The starting design is a nanobody, a single antibody domain, directed at a 6-phosphogluconate dehydrogenase NADP-binding domain-containing protein from a gammaproteobacterium.

Target sequence: MSTVAFIGLGIMGEPMARNLLKGGHIVRAFDVRTSAMEAISSKGAVLATSPANAAVDAEFIFTMLPSGKEVNQAVFGENGFAQSMTENSLFIDTSTILPADTDEISAKLAAKGLKMMDAPVGRLAQNAIEGTLLFMVGGLESDLENVRPLLNLLGDEIVHCGAVGMGAR

Starting nanobody sequence: QVQLQESGGGLVQAGGSLRLSCAASGSISRAIQVGWYRQAPGKQREFVAISDSTNALYAGSVKGRFTISRDNAKNTVYLQMNSLEPEDTAVYYCNVFYSTRAYWGQGTQVTVSA

In silico complex, binder last:
Amino acid sequence: MSTVAFIGLGIMGEPMARNLLKGGHIVRAFDVRTSAMEAISSKGAVLATSPANAAVDAEFIFTMLPSGKEVNQAVFGENGFAQSMTENSLFIDTSTILPADTDEISAKLAAKGLKMMDAPVGRLAQNAIEGTLLFMVGGLESDLENVRPLLNLLGDEIVHCGAVGMGAR
Amino acid sequence: QVQLQESGGGLVQAGGSLRLSCAASGSISRAIQVGWYRQAPGKQREFVAISDSTNALYAGSVKGRFTISRDNAKNTVYLQMNSLEPEDTAVYYCNVFYSTRAYWGQGTQVTVSA
Repeated sequence: MSTVAFIGLGIMGEPMARNLLKGGHIVRAFDVRTSAMEAISSKGAVLATSPANAAVDAEFIFTMLPSGKEVNQAVFGENGFAQSMTENSLFIDTSTILPADTDEISAKLAAKGLKMMDAPVGRLAQNAIEGTLLFMVGGLESDLENVRPLLNLLGDEIVHCGAVGMGAR
Repeated sequence: QVQLQESGGGLVQAGGSLRLSCAASGSISRAIQVGWYRQAPGKQREFVAISDSTNALYAGSVKGRFTISRDNAKNTVYLQMNSLEPEDTAVYYCNVFYSTRAYWGQGTQVTVSA
């Protein structure tokens, strides 16, 4: 059982968060749309007031957001979750964003002694519901092994593409 | 381990106000989040309001009418409910989240008559 922050509850993120809940994990959920948060609340998620609030004492922080702008805002914006991360936190960005955006976010986090992985998803919304996504992962192998039990709830194929940013390619 | 006790519910006419209180047996200043949820007959429990030390969020149906607050010295969470509507009729539950554990109260009934 892990404590997981999940930021972004759209067509892909919401079923992913549900699958983590079904796996017996504590999910702290946030989306800027209150309707999305209302929907996941009935499934057992513990709602959060902001990305920073969601990430307090979280072992893993997932994002599933539309672009690098939204990811950057969730990490570094007002009430962004970087301020709540510790050396024991791992940020996993499952969004599909430009490699340059991943590189910038990764560099800023590294300057603060904080860690991330990129894990963009393949396949469609039905696969998010079924837990059969494809993950293309950039990050340290040890970090991948730590998060693999969670990724196995979300997908059935994990490809380790190299260092942080290599999954985006 | 933390006990939560709601009070302040009751019968009120539409347009009226109520203030719910939730007394905690432990410190709420250490809570990551406090909140109020409600469950109407035949419905799932739904989010009403949540708050941390800085921000509060409200369900769309109550925004502008309800206000969540807390008094850390009294270990008490409040929900001020104004302009009540019959649709607000429900059992209201207090919630407090610490690190890895959520605590819930037993609920207090709010009934809004037309």

Residues are numbered sequentially along each chain, without an antibody numbering scheme. All structures and outcomes described here are computed, and none has been confirmed by experiment.

The nanobody lies across the target loop running from Val46 to Ser50 and the strands and helices beside it. In CDR1, Ile32 rests on target Val56 and makes a backbone hydrogen bond to target Asn53, while Gln33 bonds to target Arg28 and the backbone of target Leu47. In CDR2, Ile50 covers target Leu47, Ala48 and Thr49, and Asp52 and Leu57 also meet that threonine. In CDR3, Phe97 sits against target Ile26, Arg28 and Val46, and Ser99 bonds to target Asp57. Framework residues Gln44, Phe47 and Gly60 reach the target helix carrying Glu38 and Ser42. Each variant is compared with the baseline, the best design up to that point, and is carried forward only if it improves on it.

Ile32Thr, in CDR1, is a poorer predicted binder. Threonine keeps the backbone bond to target Asn53 but gives up the packing against target Val56. Although binder Gln33 gains a bond to the backbone of target Thr49, this apparently cannot replace the hydrophobic contact.

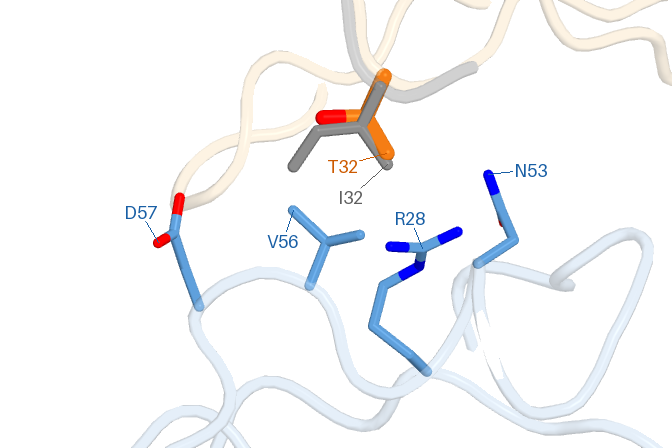
Ile32Thr near target Arg28, Asn53, Val56 and Asp57, with the old side chain in gray, the new one in orange and target residues in blue. Here and below, any dashes link polar atoms that lie close in one sampled model; a bond that most other predictions lack is treated as absent in the text.

Ser51Asp, in CDR2, brings a predicted loss. Both side chains only graze target Thr49, so the contacts do not explain the result.

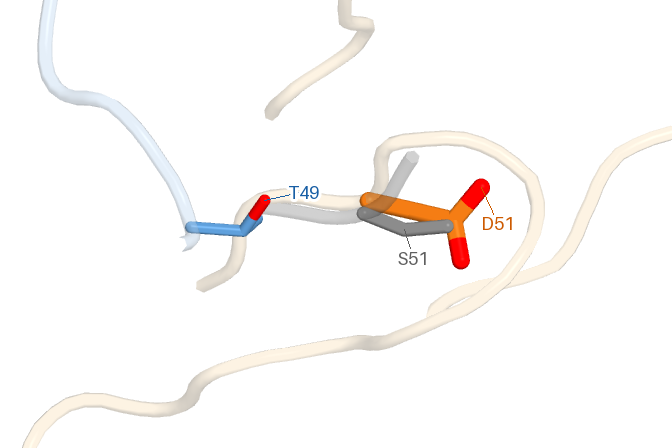
Ser51Asp beside target Thr49.

Tyr58Phe, also in CDR2, leaves predicted binding about the same. The ring lies at the edge of target Thr34 with or without its hydroxyl, which seems to contribute little.

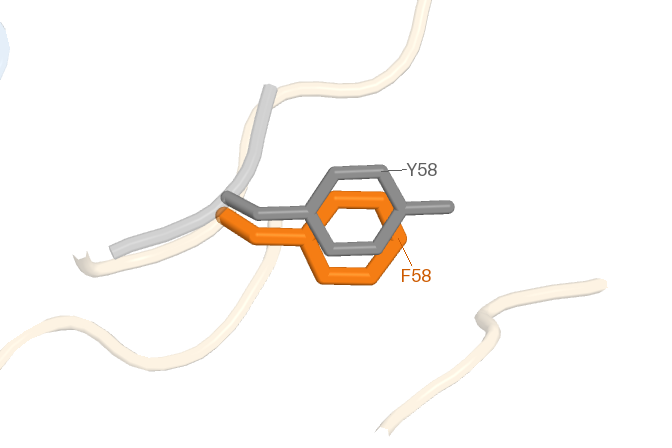
Tyr58Phe, with no target residue close enough to be drawn.

For Ile50Glu, the predicted effect is strongly negative. Isoleucine covers target Leu47, Ala48 and Thr49, whereas the glutamate variant cannot be placed on the target with confidence. Burying a carboxylate against this largely nonpolar surface would carry a high cost in lost hydration, a likely cause.

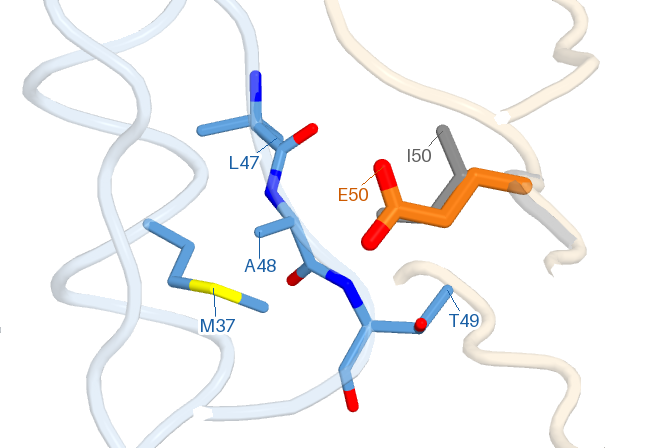
Ile50Glu laid onto the baseline pose, with target Met37, Leu47, Ala48 and Thr49.

Gln33His is much less likely to bind, by the model. Glutamine bonds to target Arg28 and the Leu47 backbone, but with histidine no reliable binding mode emerges. The rigid ring may be too bulky for a space that accepts a flexible amide.

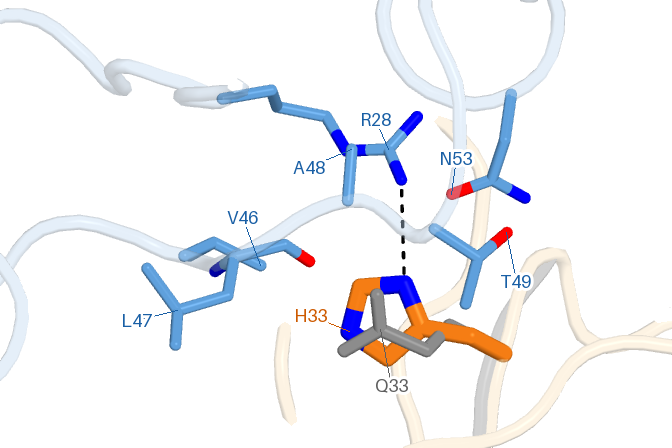
Gln33His near target Arg28, Leu47, Thr49 and Asn53.

Ile32Tyr + Gln33Glu produces a large predicted loss. The original pair engages target Val56, Asn53, Arg28 and Leu47, and the variant has no dependable pose. Tyrosine adds bulk, and glutamate cannot donate a hydrogen bond to a backbone carbonyl as glutamine can, but their effects cannot be separated.

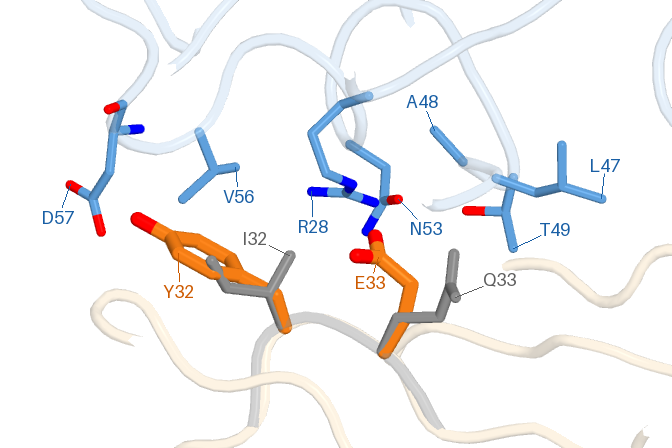
Ile32Tyr + Gln33Glu laid onto the baseline pose, with target Arg28, Leu47, Asn53 and Val56.

With Tyr58Thr + Ala59Lys, in CDR2, the predicted effect is neutral. Threonine loses the faint contact with target Thr34, while lysine forms a salt bridge with target Glu38, which alanine only brushes. Water may screen this ion pair, or the two changes may cancel.

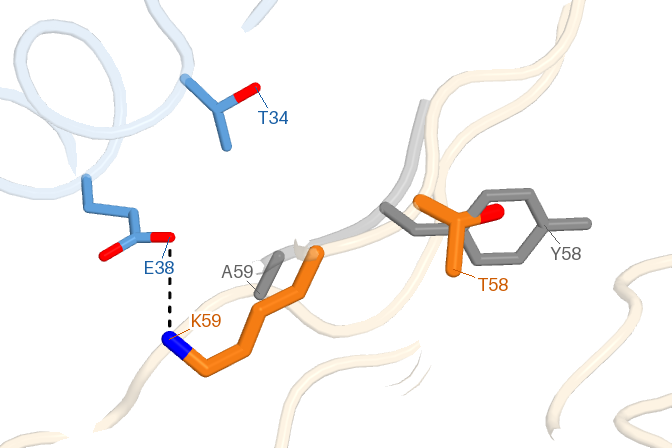
Tyr58Thr + Ala59Lys near target Thr34 and Glu38.

Asp52Tyr + Phe97Val is a far poorer predicted binder. It removes both the aspartate that bonds to target Thr49 and the ring lying on target Ile26, Arg28 and Val46, and the arrangement of the complex becomes uncertain. Crowding at the first site or a gap at the second could be responsible.

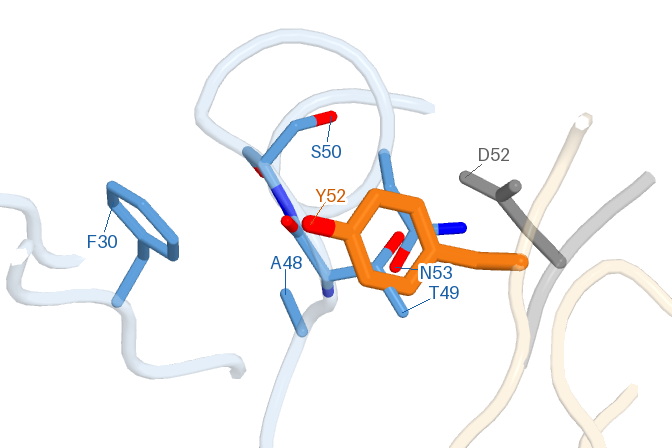
Asp52Tyr laid onto the baseline pose, with target Phe30, Ala48, Thr49, Ser50 and Asn53.

Phe97Tyr, in CDR3, gives a predicted gain and becomes the baseline. The ring still lies against target Arg28 and Val46, though no longer against Ile26, and binder Gln33 gains a bond to the backbone of target Thr49. A more polar ring may suit the neighboring arginine, but no hydrogen bond from the new hydroxyl is evident.

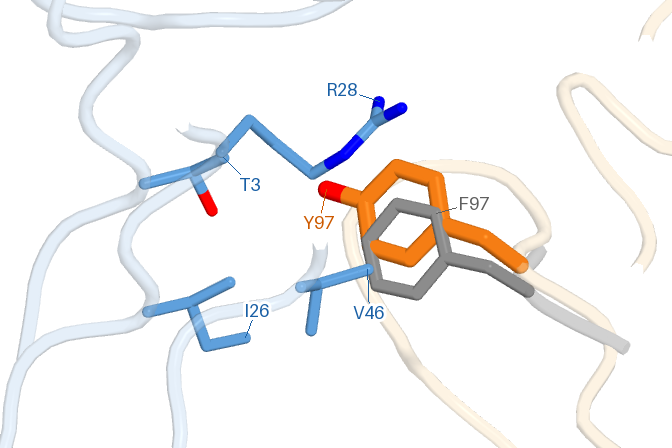
Phe97Tyr among target Thr3, Ile26, Arg28 and Val46.

On this baseline, Thr54Arg in CDR2 is less likely to bind, by the model. Threonine has no consistent partner, whereas arginine reaches target Asn79 and forms a hydrogen bond. An added contact thus need not help, and the contacts alone do not account for the loss.

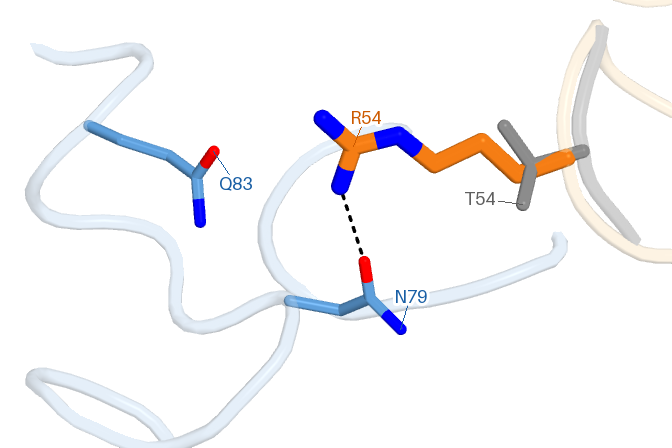
Thr54Arg near target Asn79 and Gln83.

Gln33Asn makes essentially no predicted difference. The shorter amide keeps the bond to the backbone of target Leu47 but drops those to target Arg28 and the Thr49 backbone, suggesting that these two add little.

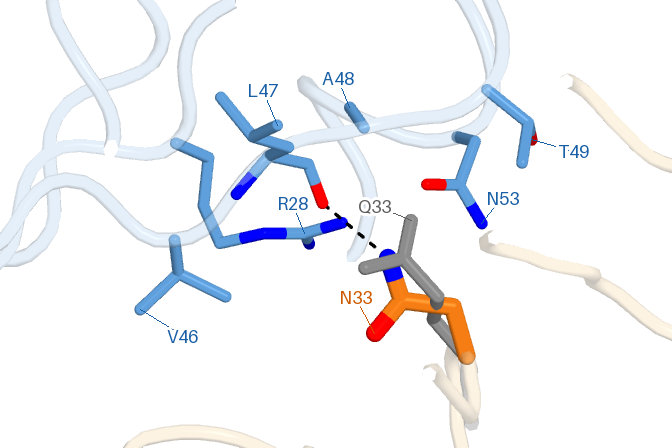
Gln33Asn beside target Arg28, Leu47, Thr49 and Asn53.

The predicted effect of Ser51Val is negative. Valine, like serine, scarcely meets target Thr49. Since a charged and a nonpolar replacement both do worse without changing contacts, serine may help to maintain the shape of CDR2.

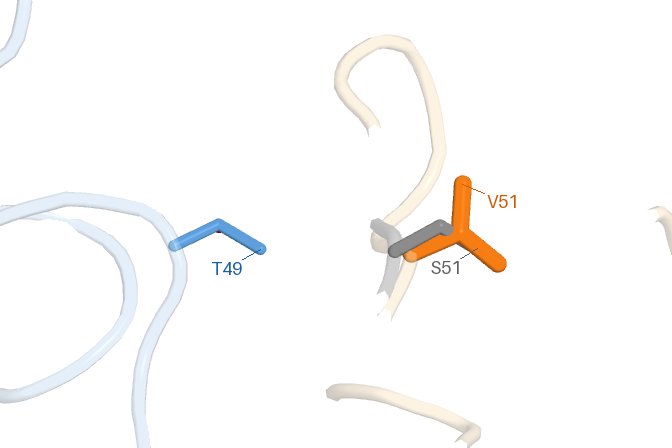
Ser51Val beside target Thr49.

Asp52Pro + Tyr97Lys causes a large predicted loss. The side chains that engage target Thr49, Arg28 and Val46 are replaced, and the model finds no convincing placement. Proline constrains the backbone and lacks the carboxylate, while lysine would bring positive charge near target Arg28; either could be at fault.

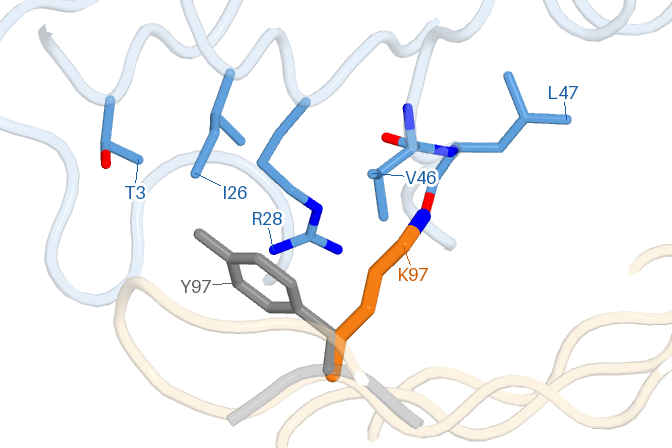
Tyr97Lys laid onto the baseline pose, with target Thr3, Ile26, Arg28, Val46 and Leu47.

Tyr97Ala + Ala102Val, both in CDR3, is much less likely to bind, by the model. The baseline covers target Arg28 and Val46 with its tyrosine and just reaches Val46 with its alanine, while the variant has no well-defined pose. Loss of the ring is a plausible cause, although the valine may contribute.

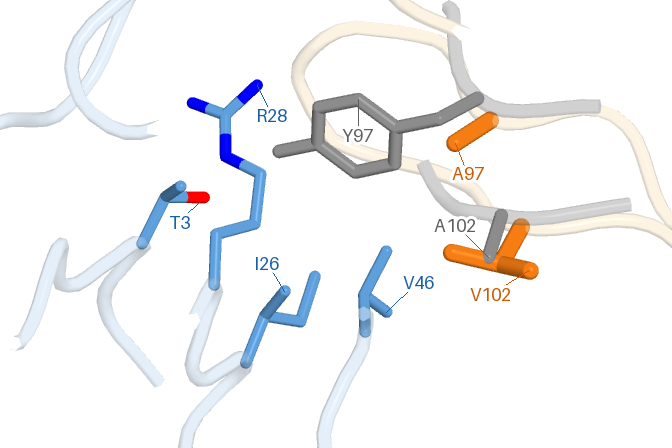
Tyr97Ala + Ala102Val near target Thr3, Ile26, Arg28 and Val46.

Ala102Gln is a better predicted binder and joins Tyr97 in the baseline. The longer side chain packs against target Val46, probably covering it with its methylene groups while the amide stays hydrated. The gain comes even though binder Gln44 loses contact with target Ser42 and binder Gln33 loses its bond to the Thr49 backbone.

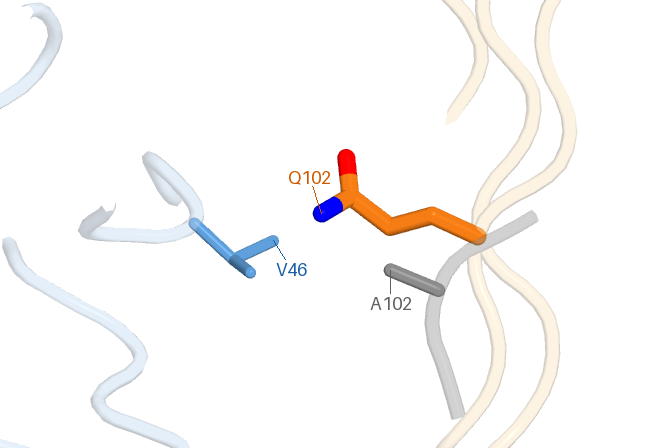
Ala102Gln beside target Val46.

For Asn55Ala + Gln102Leu, the predicted effect is strongly negative. Leucine still packs against target Val46, and binder Gln44 recovers its contacts with target Ser42. In CDR2, alanine keeps a glancing contact with target Thr49 but loses the one with target Asn79. These small shifts do not explain so large a loss, and neither substitution can be singled out.

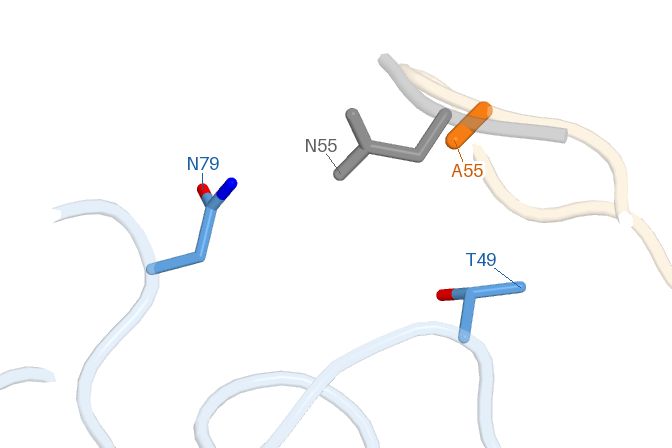
Asn55Ala near target Thr49 and Asn79.

Gln33Asn + Thr54Arg yields a predicted gain, and both substitutions enter the baseline. Asn33 keeps the bond to the backbone of target Leu47 and exchanges target Arg28 for Asn53, while Arg54 bonds to target Asn79. Singly, before Gln102 was present, the first was neutral and the second unfavorable, so the benefit seems to depend on their pairing, on the changed background, or on both.

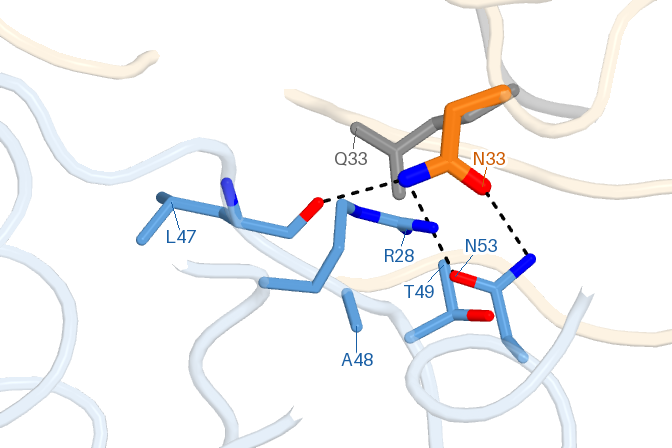
Gln33Asn among target Arg28, Leu47, Ala48, Thr49 and Asn53.

Asn33Ala leaves predicted binding about level, and asparagine is retained. Alanine gives up the bonds to target Leu47 and Asn53 and only skims target Arg28 and Asn53. Fitting the space appears to matter more at this position than hydrogen bonding.

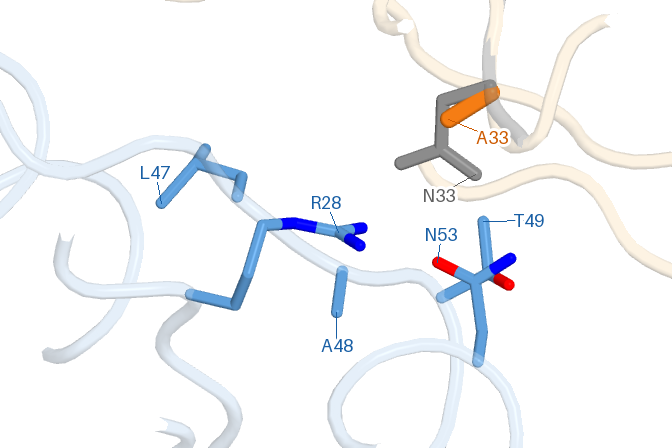
Asn33Ala among target Arg28, Leu47, Ala48, Thr49 and Asn53.

The best design overall carries Gln33Asn + Thr54Arg + Phe97Tyr + Ala102Gln. It is a far better predicted binder than the starting nanobody, and its interface is modelled with confidence.

Final nanobody sequence: QVQLQESGGGLVQAGGSLRLSCAASGSISRAINVGWYRQAPGKQREFVAISDSRNALYAGSVKGRFTISRDNAKNTVYLQMNSLEPEDTAVYYCNVYYSTRQYWGQGTQVTVSA

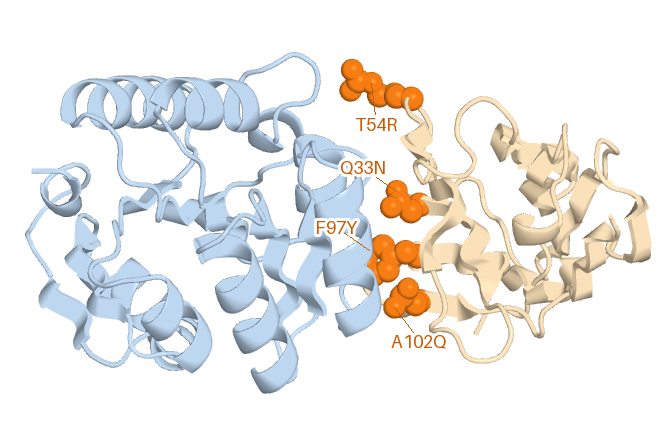
The final complex, with the target in pale blue, the nanobody in pale orange and the side chains that differ from the start as orange spheres.

For this target, the predictions favor a binder that covers the Val46 to Thr49 stretch closely. Binder position 50 should be hydrophobic, flanked by Phe47 on target Glu38 and Leu47, and by Leu57 and Asp52 on target Thr49; in the final design Asp52 also bonds to target Asn53. Over target Arg28 and Val46, tyrosine is preferred to phenylalanine at binder position 97, with glutamine alongside at 102. Isoleucine suits position 32 against target Val56, and serine suits position 51. Position 33 accepts glutamine, asparagine or alanine, whereas arginine at 54 is favored only in a design that also has Asn33 and Gln102. Positions 58 and 59 appear tolerant.

The predictions argue against a carboxylate at binder position 50, histidine at 33, threonine at 32, and aspartate or valine at 51. Replacing Asp52, removing the ring at 97, Ile32Tyr + Gln33Glu and Asn55Ala + Gln102Leu are also best avoided, although that evidence comes only from paired substitutions. An extra hydrogen bond or salt bridge at the rim is not in itself enough to improve predicted binding.